# Fitting a nanobody to the helices and strand of a DUF1330 protein

A surface that mixes charged, polar and greasy groups poses a difficult chemical problem: a binder must cover the nonpolar parts while compensating the polar ones for the water they lose. The site examined here, on a bacterial DUF1330 domain-containing protein, spread such a mixture across helices and a neighbouring strand. All structures and outcomes below were predicted computationally, and binding was never measured.

Target sequence: MPAYFIVEVHVTNPEPYAAYRDLATASVARHGGRFLARGGAVTALEGDWQPERFVIIEFPSVDAAKAFYTSADYQEALQVRLANSVGKAFIVEGYSPPM

Starting nanobody: QVQLVESGGGLVQAGGSLRLSCAASGFTGSIPQMAWYRQAPGKEREWVAAIFPPLGEIRYADSVKGRFTISRDNAKNTVYLQMNSLKPEDTAVYYCNVNAANPSGWTGSYWGQGTQVTVSA

Co-folded model of the target and the binder:
Amino acid sequence: MPAYFIVEVHVTNPEPYAAYRDLATASVARHGGRFLARGGAVTALEGDWQPERFVIIEFPSVDAAKAFYTSADYQEALQVRLANSVGKAFIVEGYSPPM
Amino acid sequence: QVQLVESGGGLVQAGGSLRLSCAASGFTGSIPQMAWYRQAPGKEREWVAAIFPPLGEIRYADSVKGRFTISRDNAKNTVYLQMNSLKPEDTAVYYCNVNAANPSGWTGSYWGQGTQVTVSA
Repeated sequence: MPAYFIVEVHVTNPEPYAAYRDLATASVARHGGRFLARGGAVTALEGDWQPERFVIIEFPSVDAAKAFYTSADYQEALQVRLANSVGKAFIVEGYSPPM
Repeated sequence: QVQLVESGGGLVQAGGSLRLSCAASGFTGSIPQMAWYRQAPGKEREWVAAIFPPLGEIRYADSVKGRFTISRDNAKNTVYLQMNSLKPEDTAVYYCNVNAANPSGWTGSYWGQGTQVTVSA
């Protein structure tokens, strides 16, 4: 079952935040993930909520997503992210429809 | 006001032990991660160990596995690093790092001032 690491980010320091993007790209690839959304335009439909930056990363499993998040290389990237932003993040188990 | 206070550093001979403590105060939300980092002279800061309370997981850098143990006292919001079988290459400034949410649920990162650990041959 695939799993999705999902994060909403409020960037506080845009220029230093850019270094995180490079580190995150390398870490996601190392851990078998792929970006499905990465700060693309958001069209709000319901609720009183307009995300600024929304990122969705697909992993092969919940365990792979957890291993990514807790890994040394991602934790070093996360240090840069949280120095230059604040975040809300979670892992959600995916759905594989019948063939 | 979020504050992190490290203690327990010092000078020790190779093979010895030290226990570092980080007292964390002022947190009002969840704590997704508590960690130790270190920085040796002329080197980049490196991750050493972490606890991830929501996941119930602990991780160590390969260079310290089997020698260092990270632990947490939930009642006091204190994280510890027990360092055994110390080597001269463990000499560094050790930093406590905590990622914590504010009341609105936004997670930020907090750092202590560091405590010096020196391991003599």

Residues are numbered sequentially along each chain, not by an antibody scheme. At each step, a script made changes to the best design so far, which also served as the comparison. Changed residues always belonged to the nanobody, whose binding loops are called CDR1, CDR2 and CDR3.

## 1. E57H and S104W

In CDR2, E57 grazed target K66 and T70, while S104 in CDR3 brushed target K88. With histidine and tryptophan in their places, the modelled interface deteriorated sharply. The nanobody could not be placed reliably, so no new contacts could be assigned. The bulky tryptophan may have crowded the loop, although histidine could equally have been responsible.

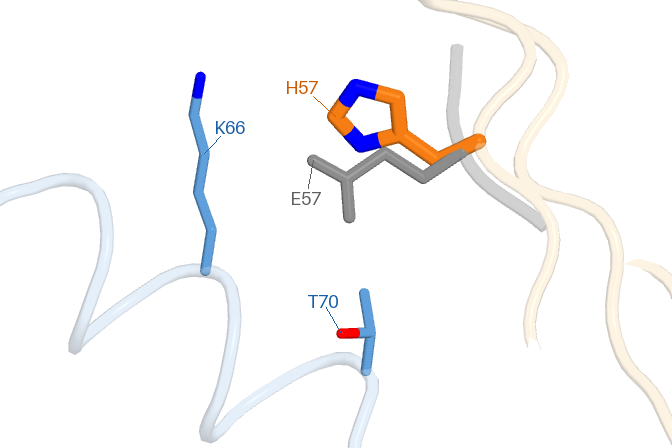
E57H laid onto the earlier pose, with the old side chain gray, the new one orange and target K66 and T70 blue. These views use one predicted model apiece and draw its polar contacts as dashes; the discussion ignores those that don't recur across predictions.

## 2. E57I and S104G

The same lightly engaged residues became isoleucine and glycine. This pair was expected to help and was carried forward. I57 packed against target K66 and T70, while G104 still only skimmed target K88. Elsewhere, nanobody W47 gained contact with target E76, and nanobody N99 hydrogen-bonded to target Q79. Isoleucine plausibly suited the hydrocarbon portions of lysine and threonine, but glycine's flexibility may also have contributed.

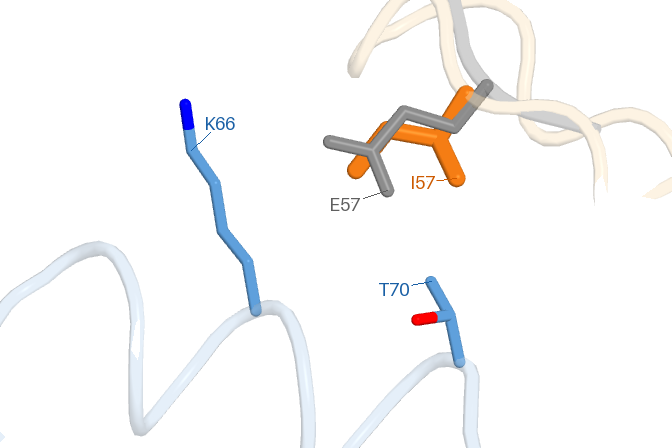
E57I beside target K66 and T70.

## 3. L55E and G108I

L55 in CDR2, which rested on target K66, became glutamate, and G108 in CDR3, which had no lasting contact, became isoleucine. The changes were expected to hurt badly and were discarded. No dependable arrangement emerged, despite the possible attraction between glutamate and lysine. Lost nonpolar packing or a stiffened CDR3 could have been the cause.

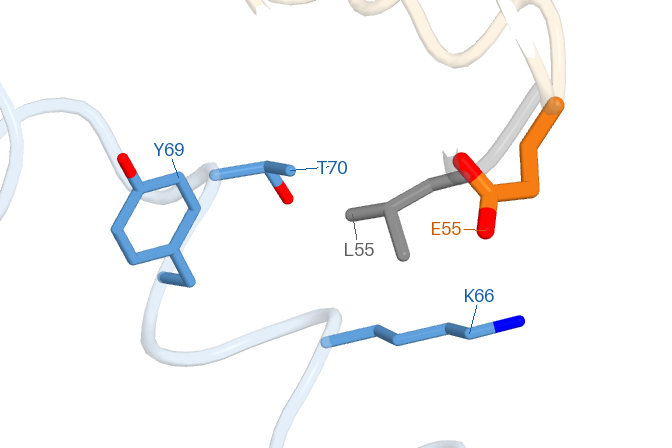
L55E with target K66, Y69 and T70.

## 4. I57Y and S109Y

Tyrosine replaced both I57, which lay against target K66 and T70, and CDR3 residue S109, which hydrogen-bonded to target Q79 and touched target L82. The modelled interface deteriorated severely, and neither change was kept. The nanobody's position became uncertain, perhaps because at least one site lacked room for an aromatic ring.

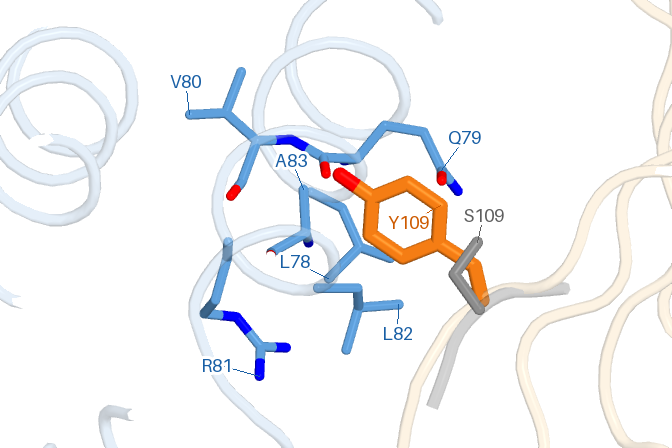
S109Y laid onto the earlier pose, with target L78 through A83.

## 5. L55P and I57A

Proline and alanine replaced CDR2 residues L55 and I57, both of which met target K66, with I57 also reaching target T70. This step was expected to hurt greatly and was rejected. The complex had no trustworthy geometry. Proline may have distorted the loop, and alanine offered little surface for packing.

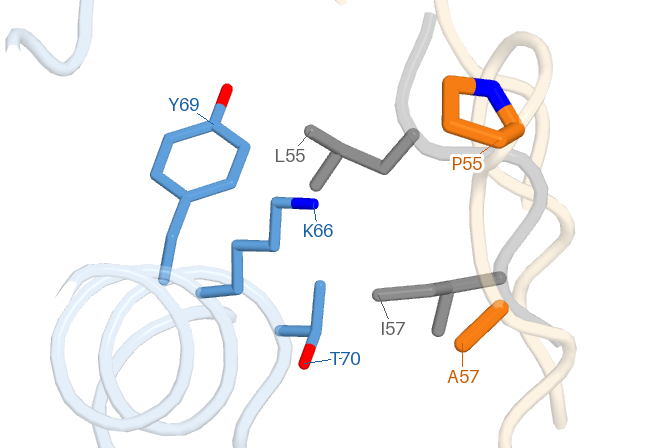
L55P and I57A laid onto the earlier pose, near target K66, Y69 and T70.

## 6. P32N and S109G

P32 in CDR1, marginally touching target Y69, became asparagine, while S109 lost its side chain beside target Q79 and L82. The modelled interface improved, making this the best design so far.

N32 had no steady partner, and G109 only grazed target L82. Nanobody I57 left target K66, and nanobody N99 lost its bond to target Q79, but framework Y37 gained a hydrogen bond to the backbone of target Q75. The changes may have let the framework settle more favourably.

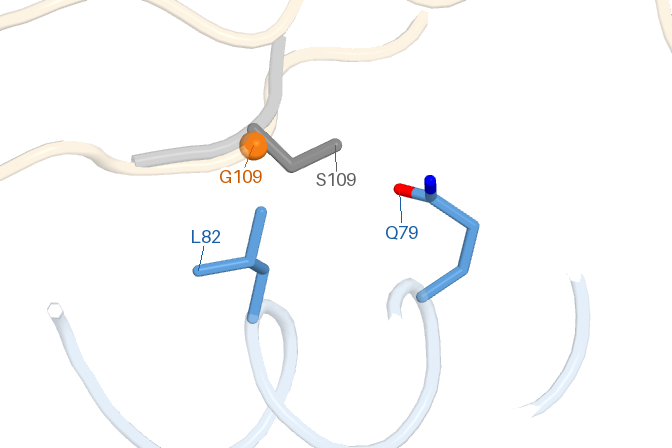
S109G next to target Q79 and L82.

## 7. R59Q and N99R

R59 in CDR2, which packed against and hydrogen-bonded to target T70, became glutamine. N99 in CDR3, lying on target L82, became arginine. A large deterioration of the modelled interface ruled the pair out. Yet Q59 preserved both interactions, and R99 bonded to target Q75 while touching target L78 and L82. The contacts did not explain the result.

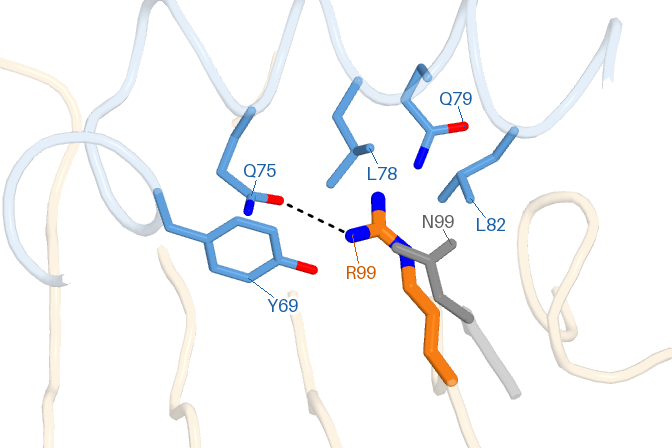
N99R among target Y69, Q75, L78, Q79 and L82.

## 8. F52N and T107M

The ring of F52 in CDR2 covered target Y69, T70 and Q75, while T107 in CDR3 shared a backbone hydrogen bond with target G87. Substituting asparagine and methionine was expected to hurt severely, and both were dropped.

M107 kept the backbone bond, but N52 made no stable contact and the nanobody shifted. Framework W47 lost its packing on target A72 and its bond to target E76, and framework Y37 moved from target Q75 to Q79 and A83. Loss of an aromatic anchor was the likelier cause.

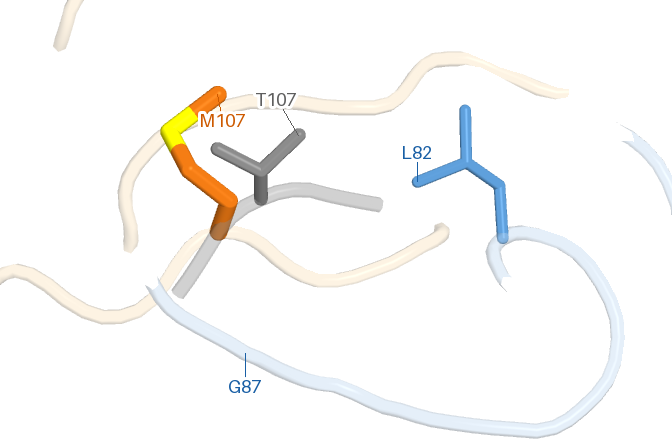
T107M with target L82 and G87.

## 9. N97H and G104P

Within CDR3, histidine replaced N97, a hydrogen-bond partner of target Q79, and proline replaced G104, which brushed target K88. The modelled interface deteriorated markedly, so the step was abandoned. Neither new residue held a contact, although nanobody I57 regained target K66. The missing hydrogen bond or a constrained loop could have accounted for the loss.

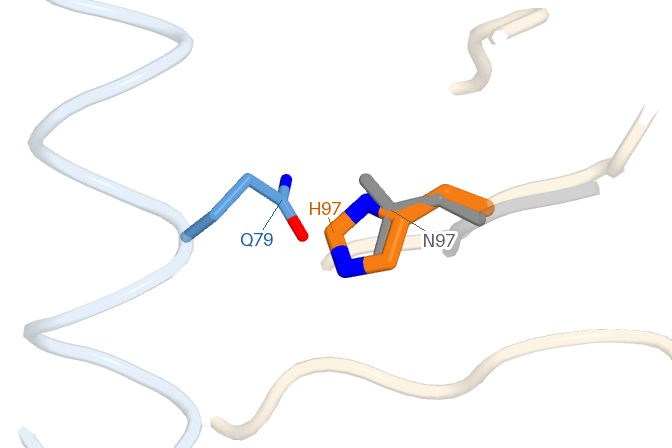
N97H beside target Q79.

## 10. N32E and T107V

N32, without a steady partner, became glutamate, and T107, backbone-bonded to target G87, became valine. The modelled interface was about as good as before, and the best design so far stood. E32 remained unengaged, V107 preserved the bond, and nanobody L55 slipped off target K66. Valine resembles threonine in shape, suggesting that the hydroxyl mattered little at this stage.

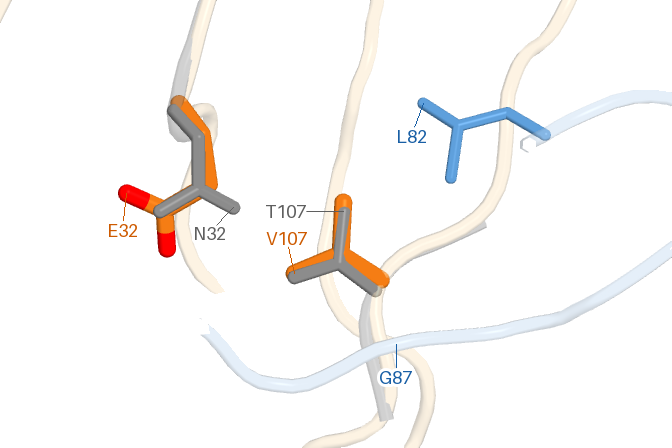
T107V and N32E, with target L82 and G87.

## 11. F52T and G105S

Threonine replaced F52 over target Y69, T70 and Q75, and serine replaced CDR3 residue G105, which lightly touched target K88. Expected to hurt substantially, the pair was set aside. No reliable placement was found. Threonine was probably too small to stand in for the ring, though the loop may also have needed glycine.

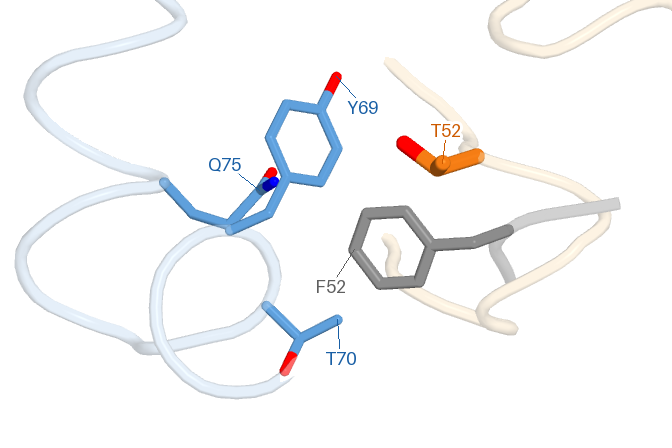
F52T with target Y69, T70 and Q75.

## 12. F52Y and G105M

Facing those same target residues, F52 became tyrosine and G105 methionine. The modelled interface again deteriorated steeply, and the changes were discarded. The orientation was uncertain even though a ring remained. Tyrosine's hydroxyl may have fitted poorly, but this step and the preceding one both removed G105, an equally possible explanation.

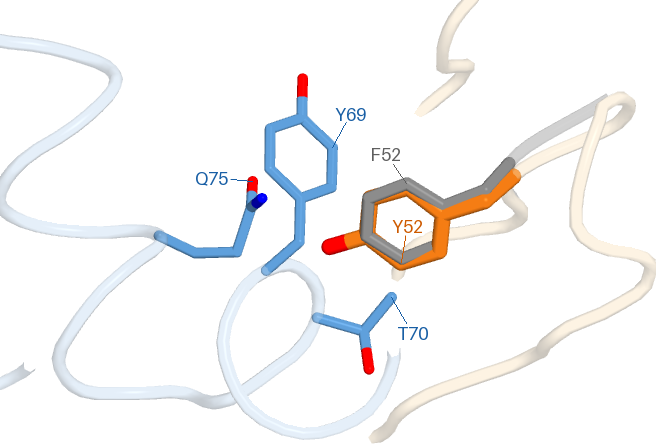
F52Y with target Y69, T70 and Q75.

## 13. N99L and W106N

N99, against target L82, became leucine. W106 in CDR3, spread across target E8, V9, H10, V86, G87 and K88, became asparagine. Together they were expected to help, and both were adopted.

L99 packed on target L82, pairing two nonpolar side chains. N106 covered only target V86 and G87 but hydrogen-bonded to target K88. Nanobody T107 also gained packing on target L82 and a side-chain hydrogen bond to the backbone of target G87. A closer fit around that target leucine plausibly contributed, although neither change was tested alone.

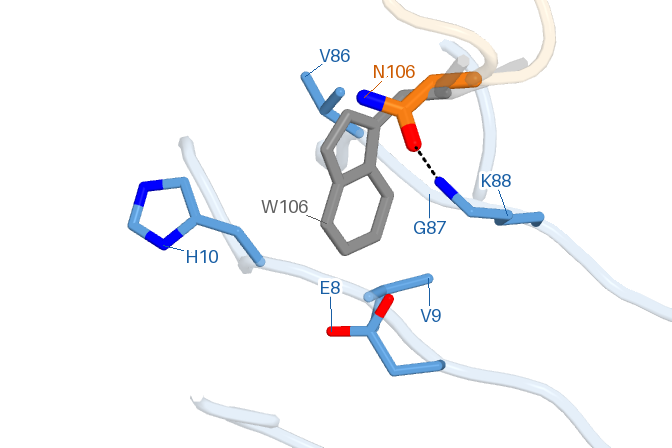
W106N with target E8 through H10 and V86 through K88.

## 14. P103A and N106W

P103 in CDR3, which had no persistent contact, became alanine, while N106, engaged with target V86, G87 and K88, reverted to tryptophan. The modelled interface deteriorated, and the pair was not retained. W106 recovered its broad footprint and nanobody L99 reached target L78, but nanobody T107 lost both newly gained interactions. Wider coverage apparently did not compensate, and removing proline may have loosened the loop.

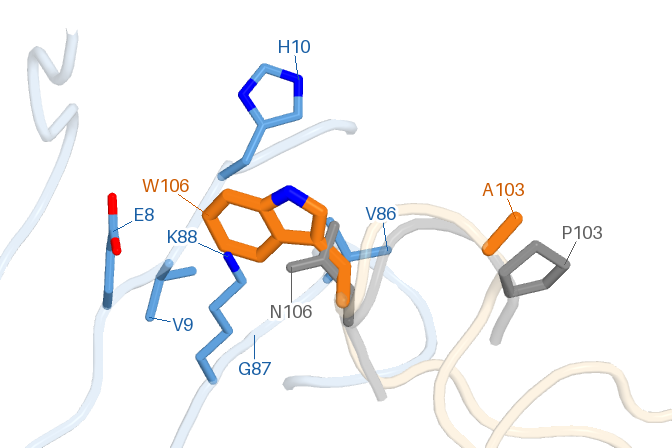
N106W and P103A, with target E8 through H10 and V86 through K88.

## 15. N106W and G108R

Tryptophan again replaced N106 on the target strand, now with arginine at the unengaged G108. This combination was expected to hurt and was dropped. W106 regained its former contacts and R108 touched target V86, but nanobody I57 left target T70 and nanobody T107 left target L82. As in the previous step, the loop may have sat less snugly.

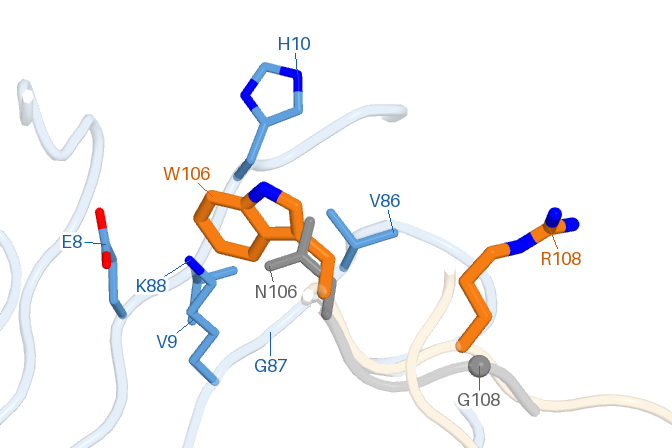
N106W and G108R, with target E8 through H10 and V86 through K88.

## 16. R59G and T107D

R59, bonded to target T70, became glycine, and T107, which engaged target L82 and G87, became aspartate. The modelled interface deteriorated, leaving the best design so far in place. G59 lost contact, D107 merely grazed target L82, and nanobody N106 let go of target V86, G87 and K88. A charge beside leucine may have dislodged the loop, although arginine's removal could also have mattered.

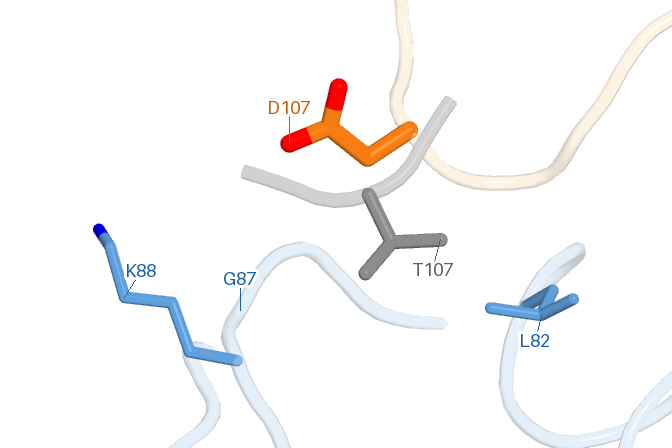
T107D near target L82, G87 and K88.

## 17. P53I and N106W

P53 in CDR2, lacking a steady contact, became isoleucine, while N106, against target V86, G87 and K88, became tryptophan. The pair was expected to make little difference and was not adopted. I53 stayed unengaged, W106 resumed its broad contacts, and nanobody I57 lost target K66 and T70.

Nanobody T107 kept its interactions this time. The setbacks in steps 14 and 15 may therefore have reflected the accompanying changes or disturbed T107 packing more than tryptophan itself.

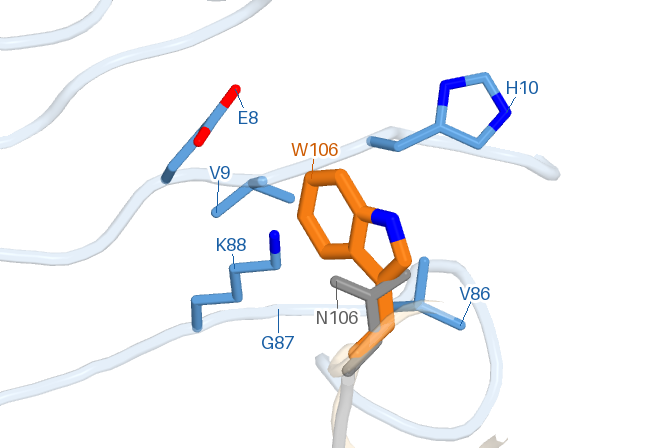
N106W with target E8 through H10 and V86 through K88.

## What the predictions favoured

The best design overall came from step 13 and carried P32N, E57I, N99L, S104G, W106N and S109G. Its interface was confidently modelled and greatly improved over the start.

Final nanobody: QVQLVESGGGLVQAGGSLRLSCAASGFTGSINQMAWYRQAPGKEREWVAAIFPPLGIIRYADSVKGRFTISRDNAKNTVYLQMNSLKPEDTAVYYCNVLAANPGGNTGGYWGQGTQVTVSA

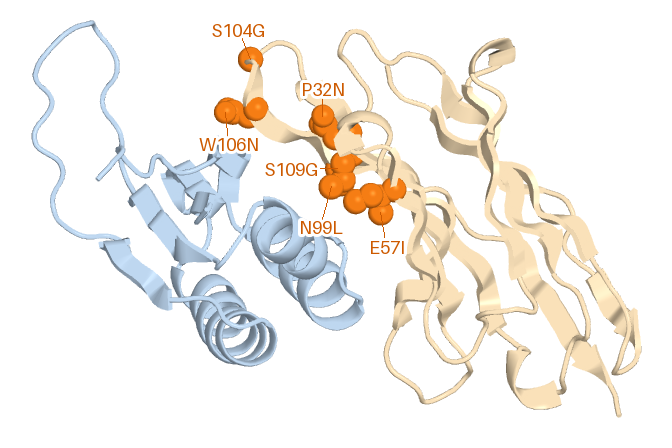
The final complex, with the target pale blue, the nanobody pale orange and side chains differing from the start as orange spheres.

Along the target helices, the predictions favoured nonpolar packing bordered by hydrogen bonds. In CDR2, this meant phenylalanine at 52 over target Y69, T70 and Q75, isoleucine at 57 against target K66 and T70, and arginine at 59 bonded to target T70. Framework W47 covered target A72, Q75 and E76, and framework W111 met target Q79. Nanobody Q33, Y37 and N97 supplied polar partners for target Q75 and Q79.

In CDR3, they favoured leucine at 99 and threonine at 107 around target L82, with the backbone at 107 bonded to target G87. Position 106 accommodated asparagine or, in one context, tryptophan, while glycines at 104 and 109 accompanied improvements.

The predictions disfavoured variants that replaced nanobody F52, L55, R59, N97, G105 or G108, added bulky rings at 57, 104 or 109, or brought charge beside target L82 through positions 99 or 107. Because every change came paired with another, these preferences at individual positions remained inferences.